The surface this nanobody covers on bacterial phosphoribosylaminoimidazole synthetase combines an acidic helical stretch, strands bearing aromatic side chains, and the loops around them.

Target sequence: MGNSDETKYSLKVDESYIVYGQHLYRGVLSYLILGNDENLPSWYPAELFEVTDSLLPLEWYYQFYGYENSISAVWGYKELVTIESHHDDLLEREDKAIRIFLKRKKEIDEFSE

Starting nanobody sequence: QGQLVESGGGLVQPGGSLRLSCADAGDDVEGYPMAWYRQAPGKERELVARIGLLGSTYYADFVKGRFTISRDNAKSTLYLQMNSLKPEDTAMYYCARRDGYDLSPDYKYWGQGTRVTVSA

In silico complex, binder last:
């Protein structure tokens, strides 16, 4: 049974979404996106999207951890990349991680205007 | 697919140590967020420790400093090293796993548990 059968997405077809970060997870590039009617961001496989704006936000960081790791690379705002606990805590919906994300989301949203 | 199986529980005196193990015969434990939970008789199941995709760890306040969560990729095994055990640590201990893409905070995959009893 494939992974795609176990994943449900709350995204709308043909809508645009701002990407707040990227990671390679088990060989799949995924985007950190706040979906429709969601209060918190999630990671979505990049293959669900077509890139309409190739410009990355200013002051994005990146890190490569190696292909032997389940997360091979991360790109995004400073804390997402430089503080490993933030990446994991955001996935776990920790309050402090959510506050950091929302601050950076606001900055990224304003840049993309 | 695979089923999580815990082992390493037992009877131990206060101050003693145990090392719990959790394996998934059909899958790799490194590729998922994983956790240890426990449930004492008459109490709700509670988080003990968790380990994230990048290996960051979190411990409930009541166990900080005494327990260590870790993974061994070569053996595809999750561990909980429990030191300085107290009678109040007596519980069924469960290994749990969630999908990395799951929007729900709930862990979907659970083992059947291993019993830890701390008494003189």
């Amino acid at each position: 049974m494939g992974n795609s059968d176990e994943t449900k997405y709350s995204l709308k077809v043909d809508e645009s979404y701002i990407v707040y970060g990227q990671h390679l997870y088990r060989g799949v590039l995924s985007y950190l996106i706040l979906g429709n009617d969601e209060n918190l961001p999630s990671w979505y496989p990049a293959e669900l999207f077509e890139v309409t704006d190739s410009l990355l936000p200013l002051e994005w960081y990146y890190q490569f951890y190696g292909y032997e790791n389940s997360i091979s690379a991360v790109w995004g705002y400073k804390e997402l990349v430089t503080i490993e606990s933030h990446h994991d805590d955001l996935l776990e919906r920790e309050d402090k991680a959510i506050r950091i994300f929302l601050k950076r989301k606001k900055e990224i949203d304003e840049f993309s205007e | 697919q695979g089923q999580l199986v815990e082992s390493g529980g037992g009877l131990v005196q206060p101050g003693g140590s145990l090392r719990l193990s959790c394996a998934d015969a059909g899958d790799d434990v490194e590729g998922y967020p994983m956790a240890w939970y426990r449930q004492a008789p008459g109490k709700e199941r509670e988080l003990v420790a968790r380990i994230g995709l990048l290996g960051s760890t979190y411990y409930a306040d009541f166990v900080k400093g005494r327990f260590t969560i870790s993974r061994d990729n070569a053996k595809s095994t999750l561990y909980l090293q429990m030191n300085s055990l107290k009678p109040e640590d007596t519980a069924m201990y469960y290994c749990a796993r969630r999908d990395g893409y799951d929007l729900s905070p709930d862990y979907k995959y659970w083992g059947q548990g291993t019993r830890v009893t701390v008494s003189a």

All structures and binding outcomes here are computed predictions, not measurements. Residues are numbered sequentially along each chain, without an antibody numbering scheme. Each step mutates the baseline, the best design so far, and is compared with it.

## Step 1: p.Tyr32Phe and p.Ser56Leu

Binder Tyr32, in CDR1, hydrogen-bonds to target Arg26, while Ser56, in CDR2, lies against target Ser85 and hydrogen-bonds to Asp88. The double variant's predicted affinity is far lower than the baseline's. It cannot be placed reliably on the target. Both mutations remove a hydrogen-bonding hydroxyl, so either could be responsible.

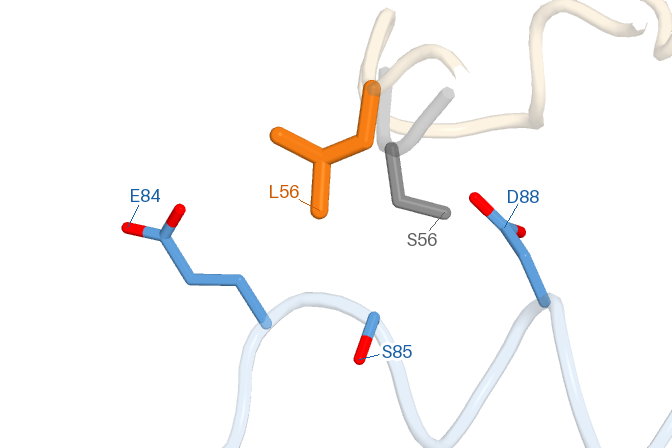
The p.Ser56Leu site, with the old side chain gray, the new one orange, and target Glu84, Ser85 and Asp88 blue. Each close-up shows one of several predicted models, with close polar atoms joined by dashes; a bond that most other predictions lack is treated as absent in the text.

## Step 2: p.Gly31Ala

The backbone of CDR1's Gly31 hydrogen-bonds to target Tyr25. With alanine present, the binder's hold is expected to stay about the same. The bond survives and the methyl meets target Arg26, apparently to little benefit, so glycine stays.

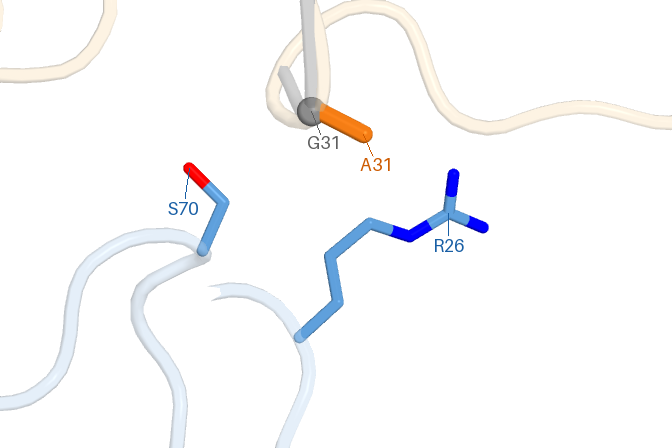
Mutation p.Gly31Ala beside target Arg26 and Ser70.

## Step 3: p.Gly55Tyr

Gly55, in CDR2, makes a backbone hydrogen bond to target Asp88. The predicted effect of tyrosine is binding that is neither stronger nor weaker. It loses that bond and only grazes target Asn69 and Asp88, suggesting room for a ring but little use for one.

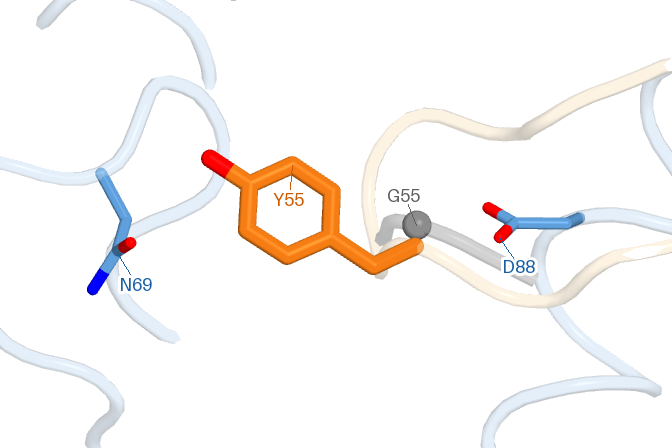
Mutation p.Gly55Tyr with target Asn69 and Asp88.

## Step 4: p.Asp27Asn and p.Glu30Asn

In CDR1, Asp27 brushes target Arg26, and Glu30 skims target Glu68 and Ser70. With both mutations, the binder is predicted to bind more tightly and becomes the baseline. Asn27 has no lasting contact, while Asn30 gains a backbone hydrogen bond to target Ser70. Shedding negative charge near an acidic surface may also help, though neither mutation is tested alone.

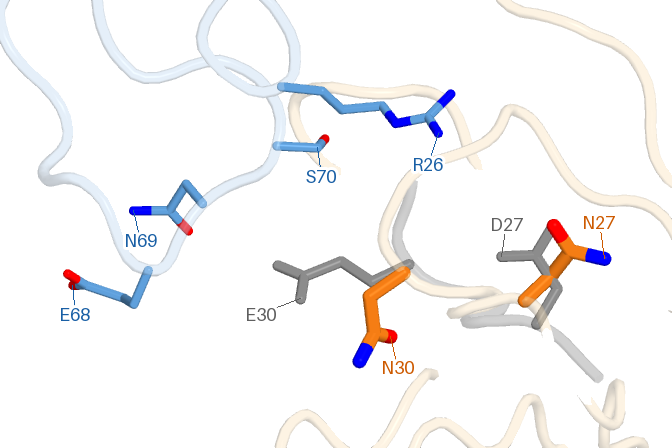
Mutations p.Glu30Asn and p.Asp27Asn with target Arg26, Glu68, Asn69 and Ser70.

## Step 5: p.Gly100Pro

Consider proline at CDR3's Gly100, which scarcely reaches target Tyr25 and Leu91. Computed affinity rises, and the mutation is carried forward. Pro100 rests on target Tyr25, and binder Tyr101 gains a hydrogen bond to target His23, although binder Leu103 leaves target Ser42. Proline plausibly adds nonpolar surface while stiffening the loop.

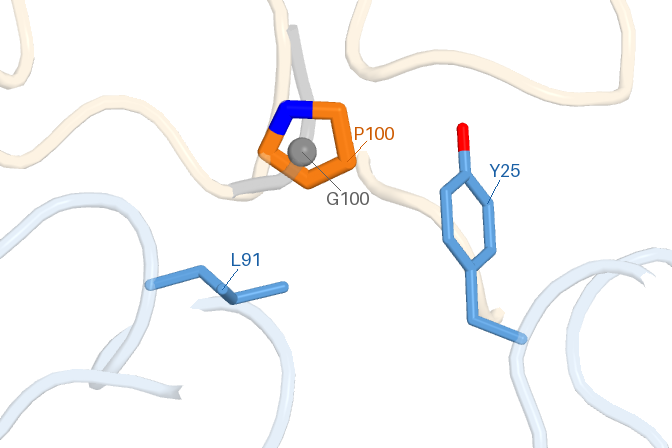
Mutation p.Gly100Pro beside target Tyr25 and Leu91.

## Step 6: p.Gly52Lys

Gly52, in CDR2, makes only glancing contact with target Asp88. The lysine variant's modelled affinity is far lower. Lys52 forms salt bridges with target Asp89 and Glu94 and presses on Asp88 and Glu92, but binder Arg50 loses its packing on target Glu92, and binder Arg98 its hydrogen bond to target Leu91. Crowding seems to outweigh the favorable charge.

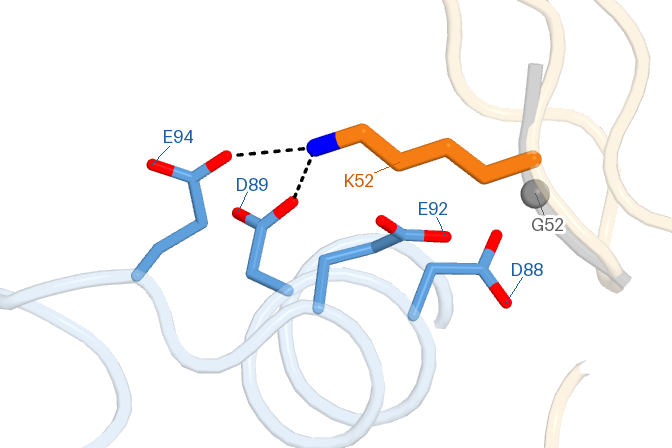
Mutation p.Gly52Lys among target Asp88, Asp89, Glu92 and Glu94.

## Step 7: p.Gly52Asn and p.Tyr101Asn

Binder Gly52 sits by target Asp88; CDR3's Tyr101 hydrogen-bonds to target His23 and Ser30 and lies against Tyr25 and Trp43. With both asparagines present, the predicted hold loosens greatly. Asn52 bonds to target Asp88, but binder Leu53 loses its backbone bond there. Asn101 keeps only target His23 and Trp43. Either a disturbed CDR2 or the missing ring could contribute.

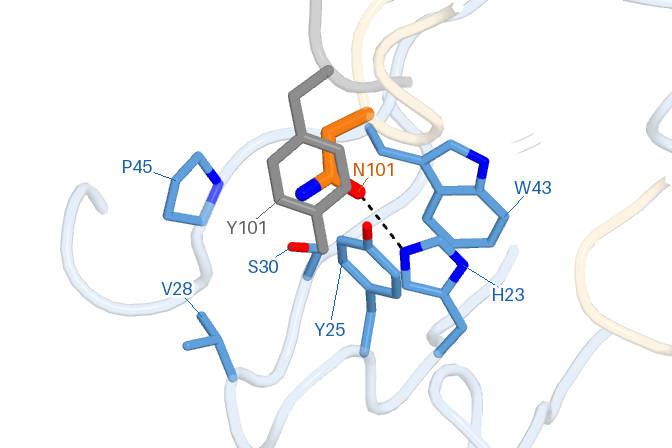
Mutation p.Tyr101Asn with target His23, Tyr25, Ser30 and Trp43.

## Step 8: p.Gly31Phe and p.Tyr101Asn

The same Tyr101 mutation now accompanies one at binder Gly31, the backbone partner of target Tyr25. The expected result is binding of much the same strength. Phe31 lies against target Arg26 and Ser70, while Asn101 hardly engages the target. Phenylalanine may offset that loss, or the previous drop may stem mainly from position 52. Neither mutation is kept.

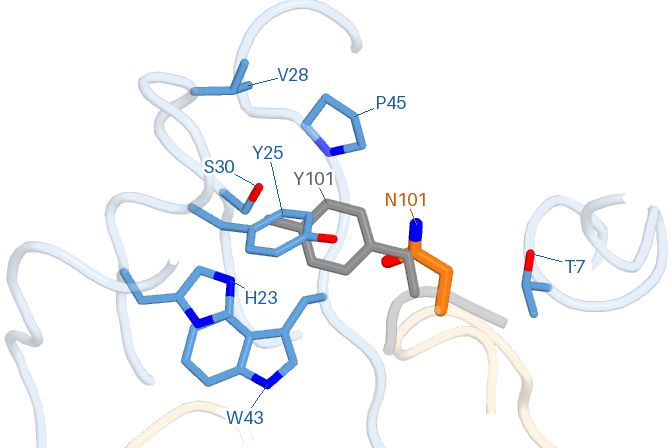
Mutation p.Tyr101Asn with target Thr7, His23, Tyr25, Ser30 and Trp43.

## Step 9: p.Arg50Tyr

Arg50, in CDR2, forms salt bridges with target Glu92 and Glu94. With tyrosine here, the binder is predicted to bind more loosely. Tyr50 still touches target Glu92 and hydrogen-bonds to Asp89, but a neutral ring probably cannot replace a positive charge between acids.

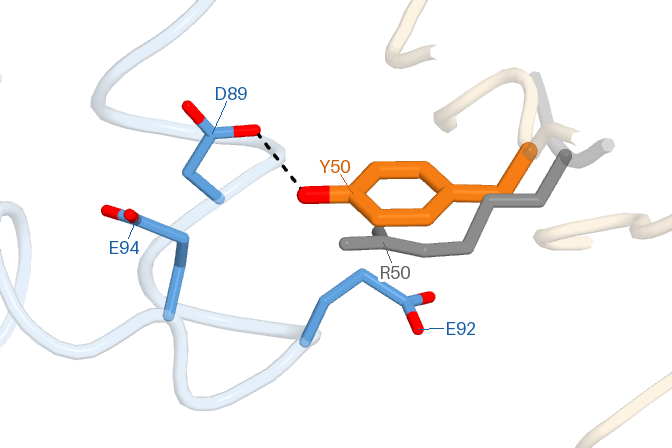
Mutation p.Arg50Tyr beside target Asp89, Glu92 and Glu94.

## Step 10: p.Leu54Arg and p.Leu103Phe

Take CDR2's Leu54, nestled among target Tyr65, Ile71, Glu84 and His87, and CDR3's Leu103, which touches target Tyr9 and has a backbone bond to Arg93. Mutating both leaves computed affinity about level, and the baseline stands. Arg54 keeps the packing and adds hydrogen bonds to target Tyr65 and the Val81 backbone; Phe103 moves to target Glu38 and Leu40. Arginine's long stem may stand in for leucine.

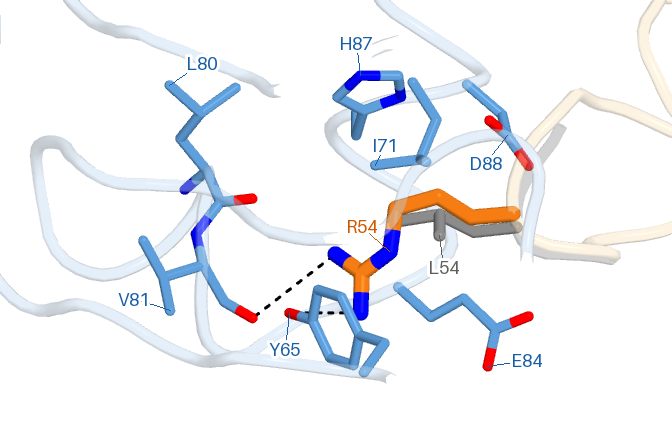
Mutation p.Leu54Arg among target Tyr65, Ile71, Val81, Glu84, His87 and Asp88.

## Step 11: p.Gly31Ser

Binder Gly31 holds target Tyr25 through its backbone. The serine variant's predicted affinity roughly matches the baseline's. Like alanine, serine preserves the bond and reaches target Arg26, suggesting that a small side chain matters little here.

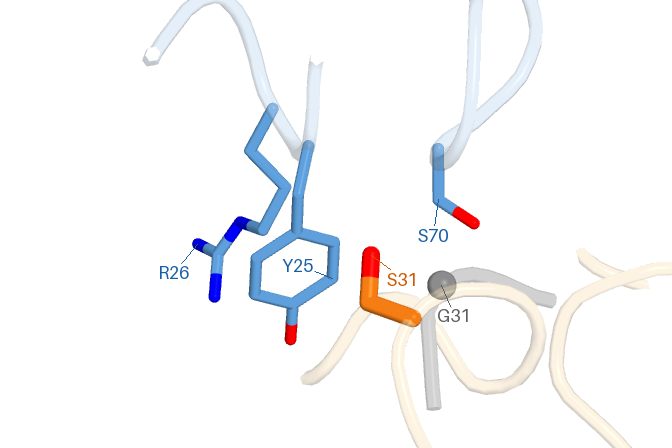
Mutation p.Gly31Ser with target Tyr25, Arg26 and Ser70.

## Step 12: p.Gly52Tyr and p.Leu103Glu

Binder Gly52 borders target Asp88, and binder Leu103 meets target Tyr9 and Arg93. Given both mutations, the modelled hold loosens sharply. Glu103 hydrogen-bonds to target Ser10 and Tyr44, while Tyr52 presses on target Asp88 and Glu92, and binder Arg50 loses its packing on the latter. The resemblance to Lys52 suggests crowding, though this pair cannot establish it.

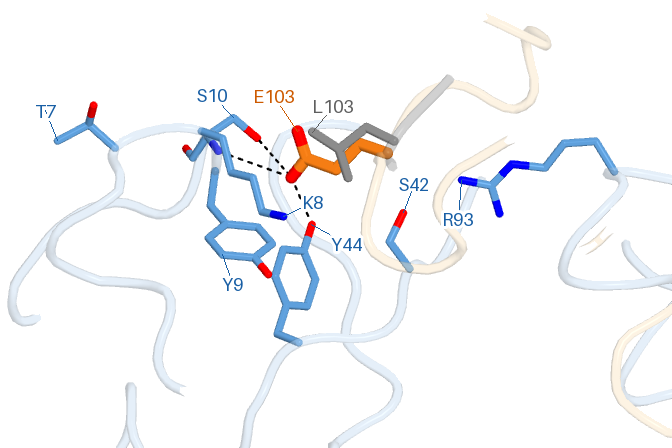
Mutation p.Leu103Glu with target Tyr9, Ser10, Tyr44 and Arg93.

## Step 13: p.Ser56Thr and p.Leu103Pro

Binder Ser56 hydrogen-bonds to target Asp88, while binder Leu103 rests on target Tyr9. The predicted effect of this pair is stronger binding, and both join the baseline. Thr56 retains serine's contacts. Pro103 meets target Glu38 and keeps the backbone bond to Arg93, and binder Arg98 and Pro100 settle against target Leu91. Both new residues restrict backbone motion, which may help, but their shares cannot be separated.

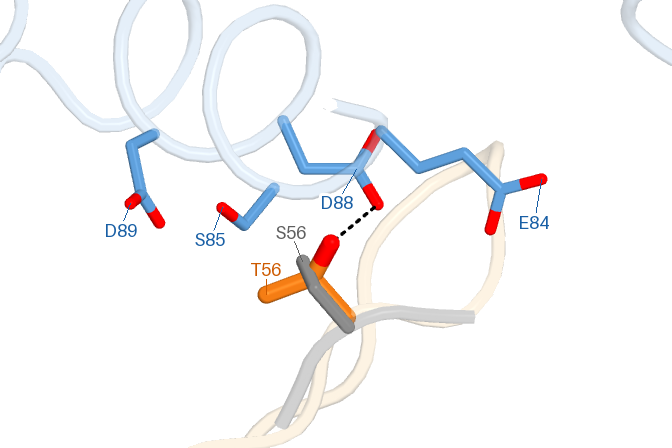
Mutation p.Ser56Thr beside target Glu84, Ser85, Asp88 and Asp89.

## Step 14: p.Gly31Ala and p.Pro33Tyr

In CDR1, Gly31 bonds to target Tyr25, and Pro33 lightly touches target Leu91 and Glu92. This variant is expected to bind more loosely. Tyr33 covers target Asp88, Leu91 and Glu92, but binder Leu53 loses target Tyr25 and Leu91, and binder Tyr32 its bond to target Arg26. Since Ala31 alone is neutral on an earlier baseline, tyrosine's bulk is the likelier cause.

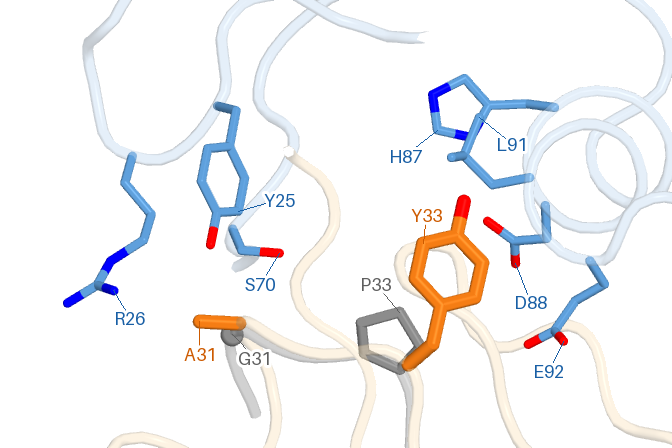
Mutations p.Gly31Ala and p.Pro33Tyr with target Tyr25, Arg26, Asp88, Leu91 and Glu92.

## Step 15: p.Arg50His and p.Thr56Arg

Consider replacing binder Arg50, paired with target Glu92 and Glu94, and binder Thr56, whose hydroxyl bonds to target Asp88. Predicted affinity falls steeply. His50 makes neither salt bridge, and Arg56 trades the hydroxyl bond for a salt bridge to target Asp89. Positive charge in a new place apparently fails to repay these losses.

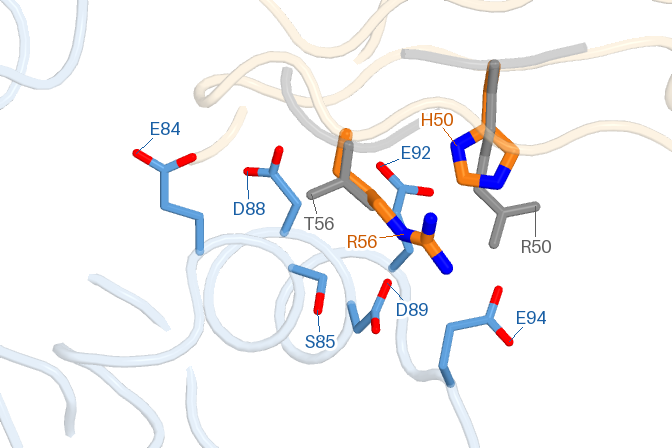
Mutations p.Thr56Arg and p.Arg50His with target Ser85, Asp88, Asp89, Glu92 and Glu94.

## Step 16: p.Gly52Tyr

Tyrosine now replaces binder Gly52, next to target Asp88, with no accompanying mutation. The variant's computed affinity is far lower. Tyr52 lies on target Asp88 and Glu92, while binder Arg50 loses both its packing and its salt bridge with that glutamate. This mutation suffices for a large loss, probably by taking space that Arg50 needs.

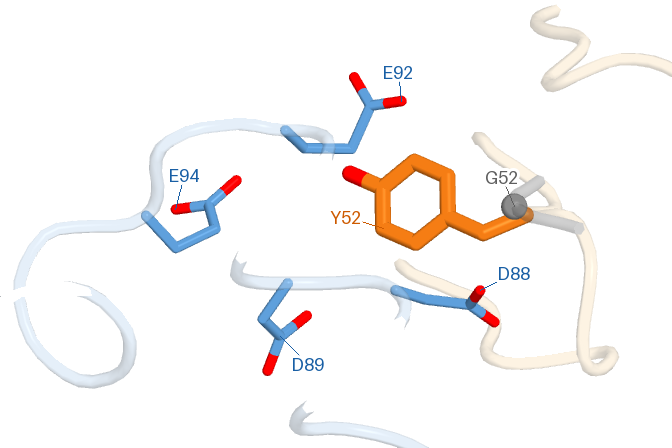
Mutation p.Gly52Tyr among target Asp88, Asp89, Glu92 and Glu94.

## Step 17: p.Pro100Ile

Binder Pro100 sits against target Tyr25 and Leu91. With isoleucine present, the hold is predicted to remain much as it is. Ile100 touches the same pair, so nonpolar contact may matter more than proline's rigidity. Proline stays.

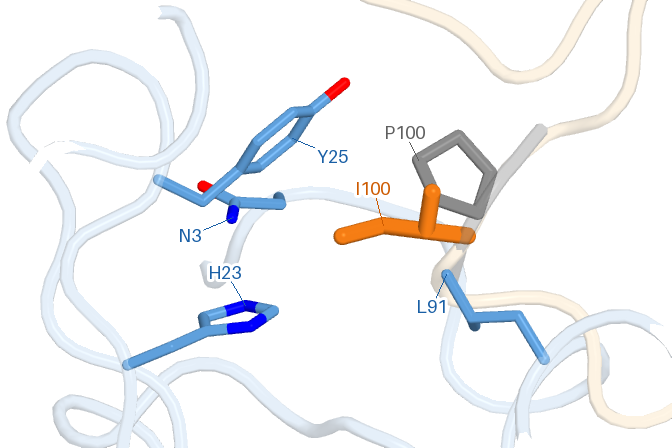
Mutation p.Pro100Ile with target Asn3, His23, Tyr25 and Leu91.

## Step 18: p.Tyr107Phe

Tyr107, in CDR3, hydrogen-bonds to target Glu92. Removing its hydroxyl has little effect on modelled binding, and the baseline stands. Phe107 only skims the glutamate; the bond may be dispensable because binder arginines already engage that acid.

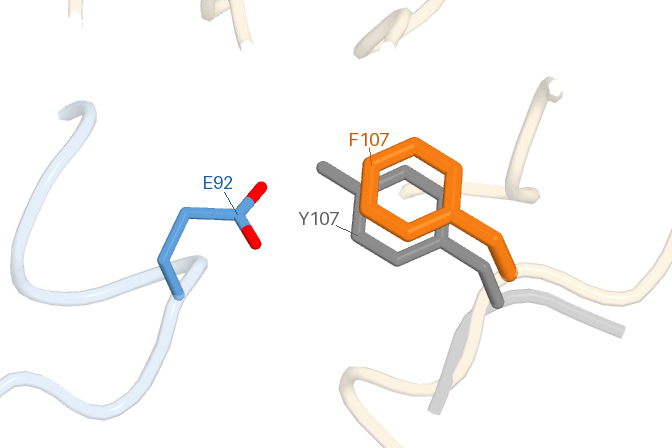
Mutation p.Tyr107Phe beside target Glu92.

## Step 19: p.Leu54Phe and p.Gly55Ala

Binder Leu54 fits against target Tyr65, Ile71 and His87, and both it and Gly55 make backbone bonds to target Asp88. With these mutations, the binder is predicted to bind much like the baseline. Phe54 and Ala55 preserve those contacts, suggesting some spare room, and neither is adopted.

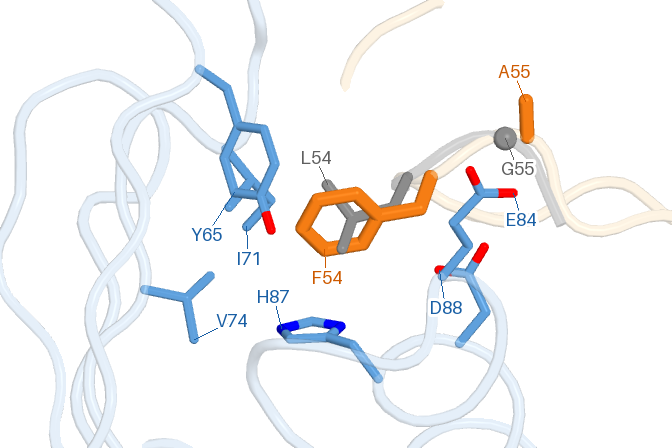
Mutations p.Leu54Phe and p.Gly55Ala with target Tyr65, Ile71, His87 and Asp88.

## The overall picture

The best design is the baseline from step 13, carrying p.Asp27Asn, p.Glu30Asn, p.Ser56Thr, p.Gly100Pro and p.Leu103Pro. Its predicted binding ranks far above that of the start, with moderate confidence in the modelled interface.

Final sequence: QGQLVESGGGLVQPGGSLRLSCADAGNDVNGYPMAWYRQAPGKERELVARIGLLGTTYYADFVKGRFTISRDNAKSTLYLQMNSLKPEDTAMYYCARRDPYDPSPDYKYWGQGTRVTVSA

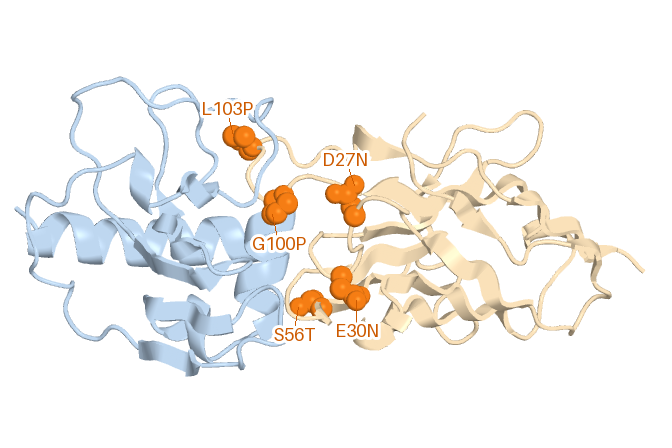
The final complex, with the target pale blue, the binder pale orange, and side chains that differ from the start as orange spheres.

The predictions favor a binder that grips the target's acidic helix through CDR2. The backbone of binder positions 53 to 56 bonds to target Asp88, supported by a small hydroxyl side chain at 56. Binder Arg50 pairs with target Glu92 and Glu94, and binder Arg98 also engages Glu92. Binder Leu53 and Leu54 supply packing, with other large side chains tolerated at 54 in the pairs tried.

In CDR3, the models favor a nonpolar residue at 100, proline or isoleucine, against target Tyr25 and Leu91. Proline at 103 is favored together with Thr56, as are neutral asparagines at 27 and 30 as a pair. Binder positions 31, 55 and 107 accept changes without predicted gain.

The predictions argue against replacing the binder's Gly52, removing the charge at 50 and, less certainly, placing bulk at 33 or 56. On this surface, new contacts tend not to pay when they displace those around the acidic helix.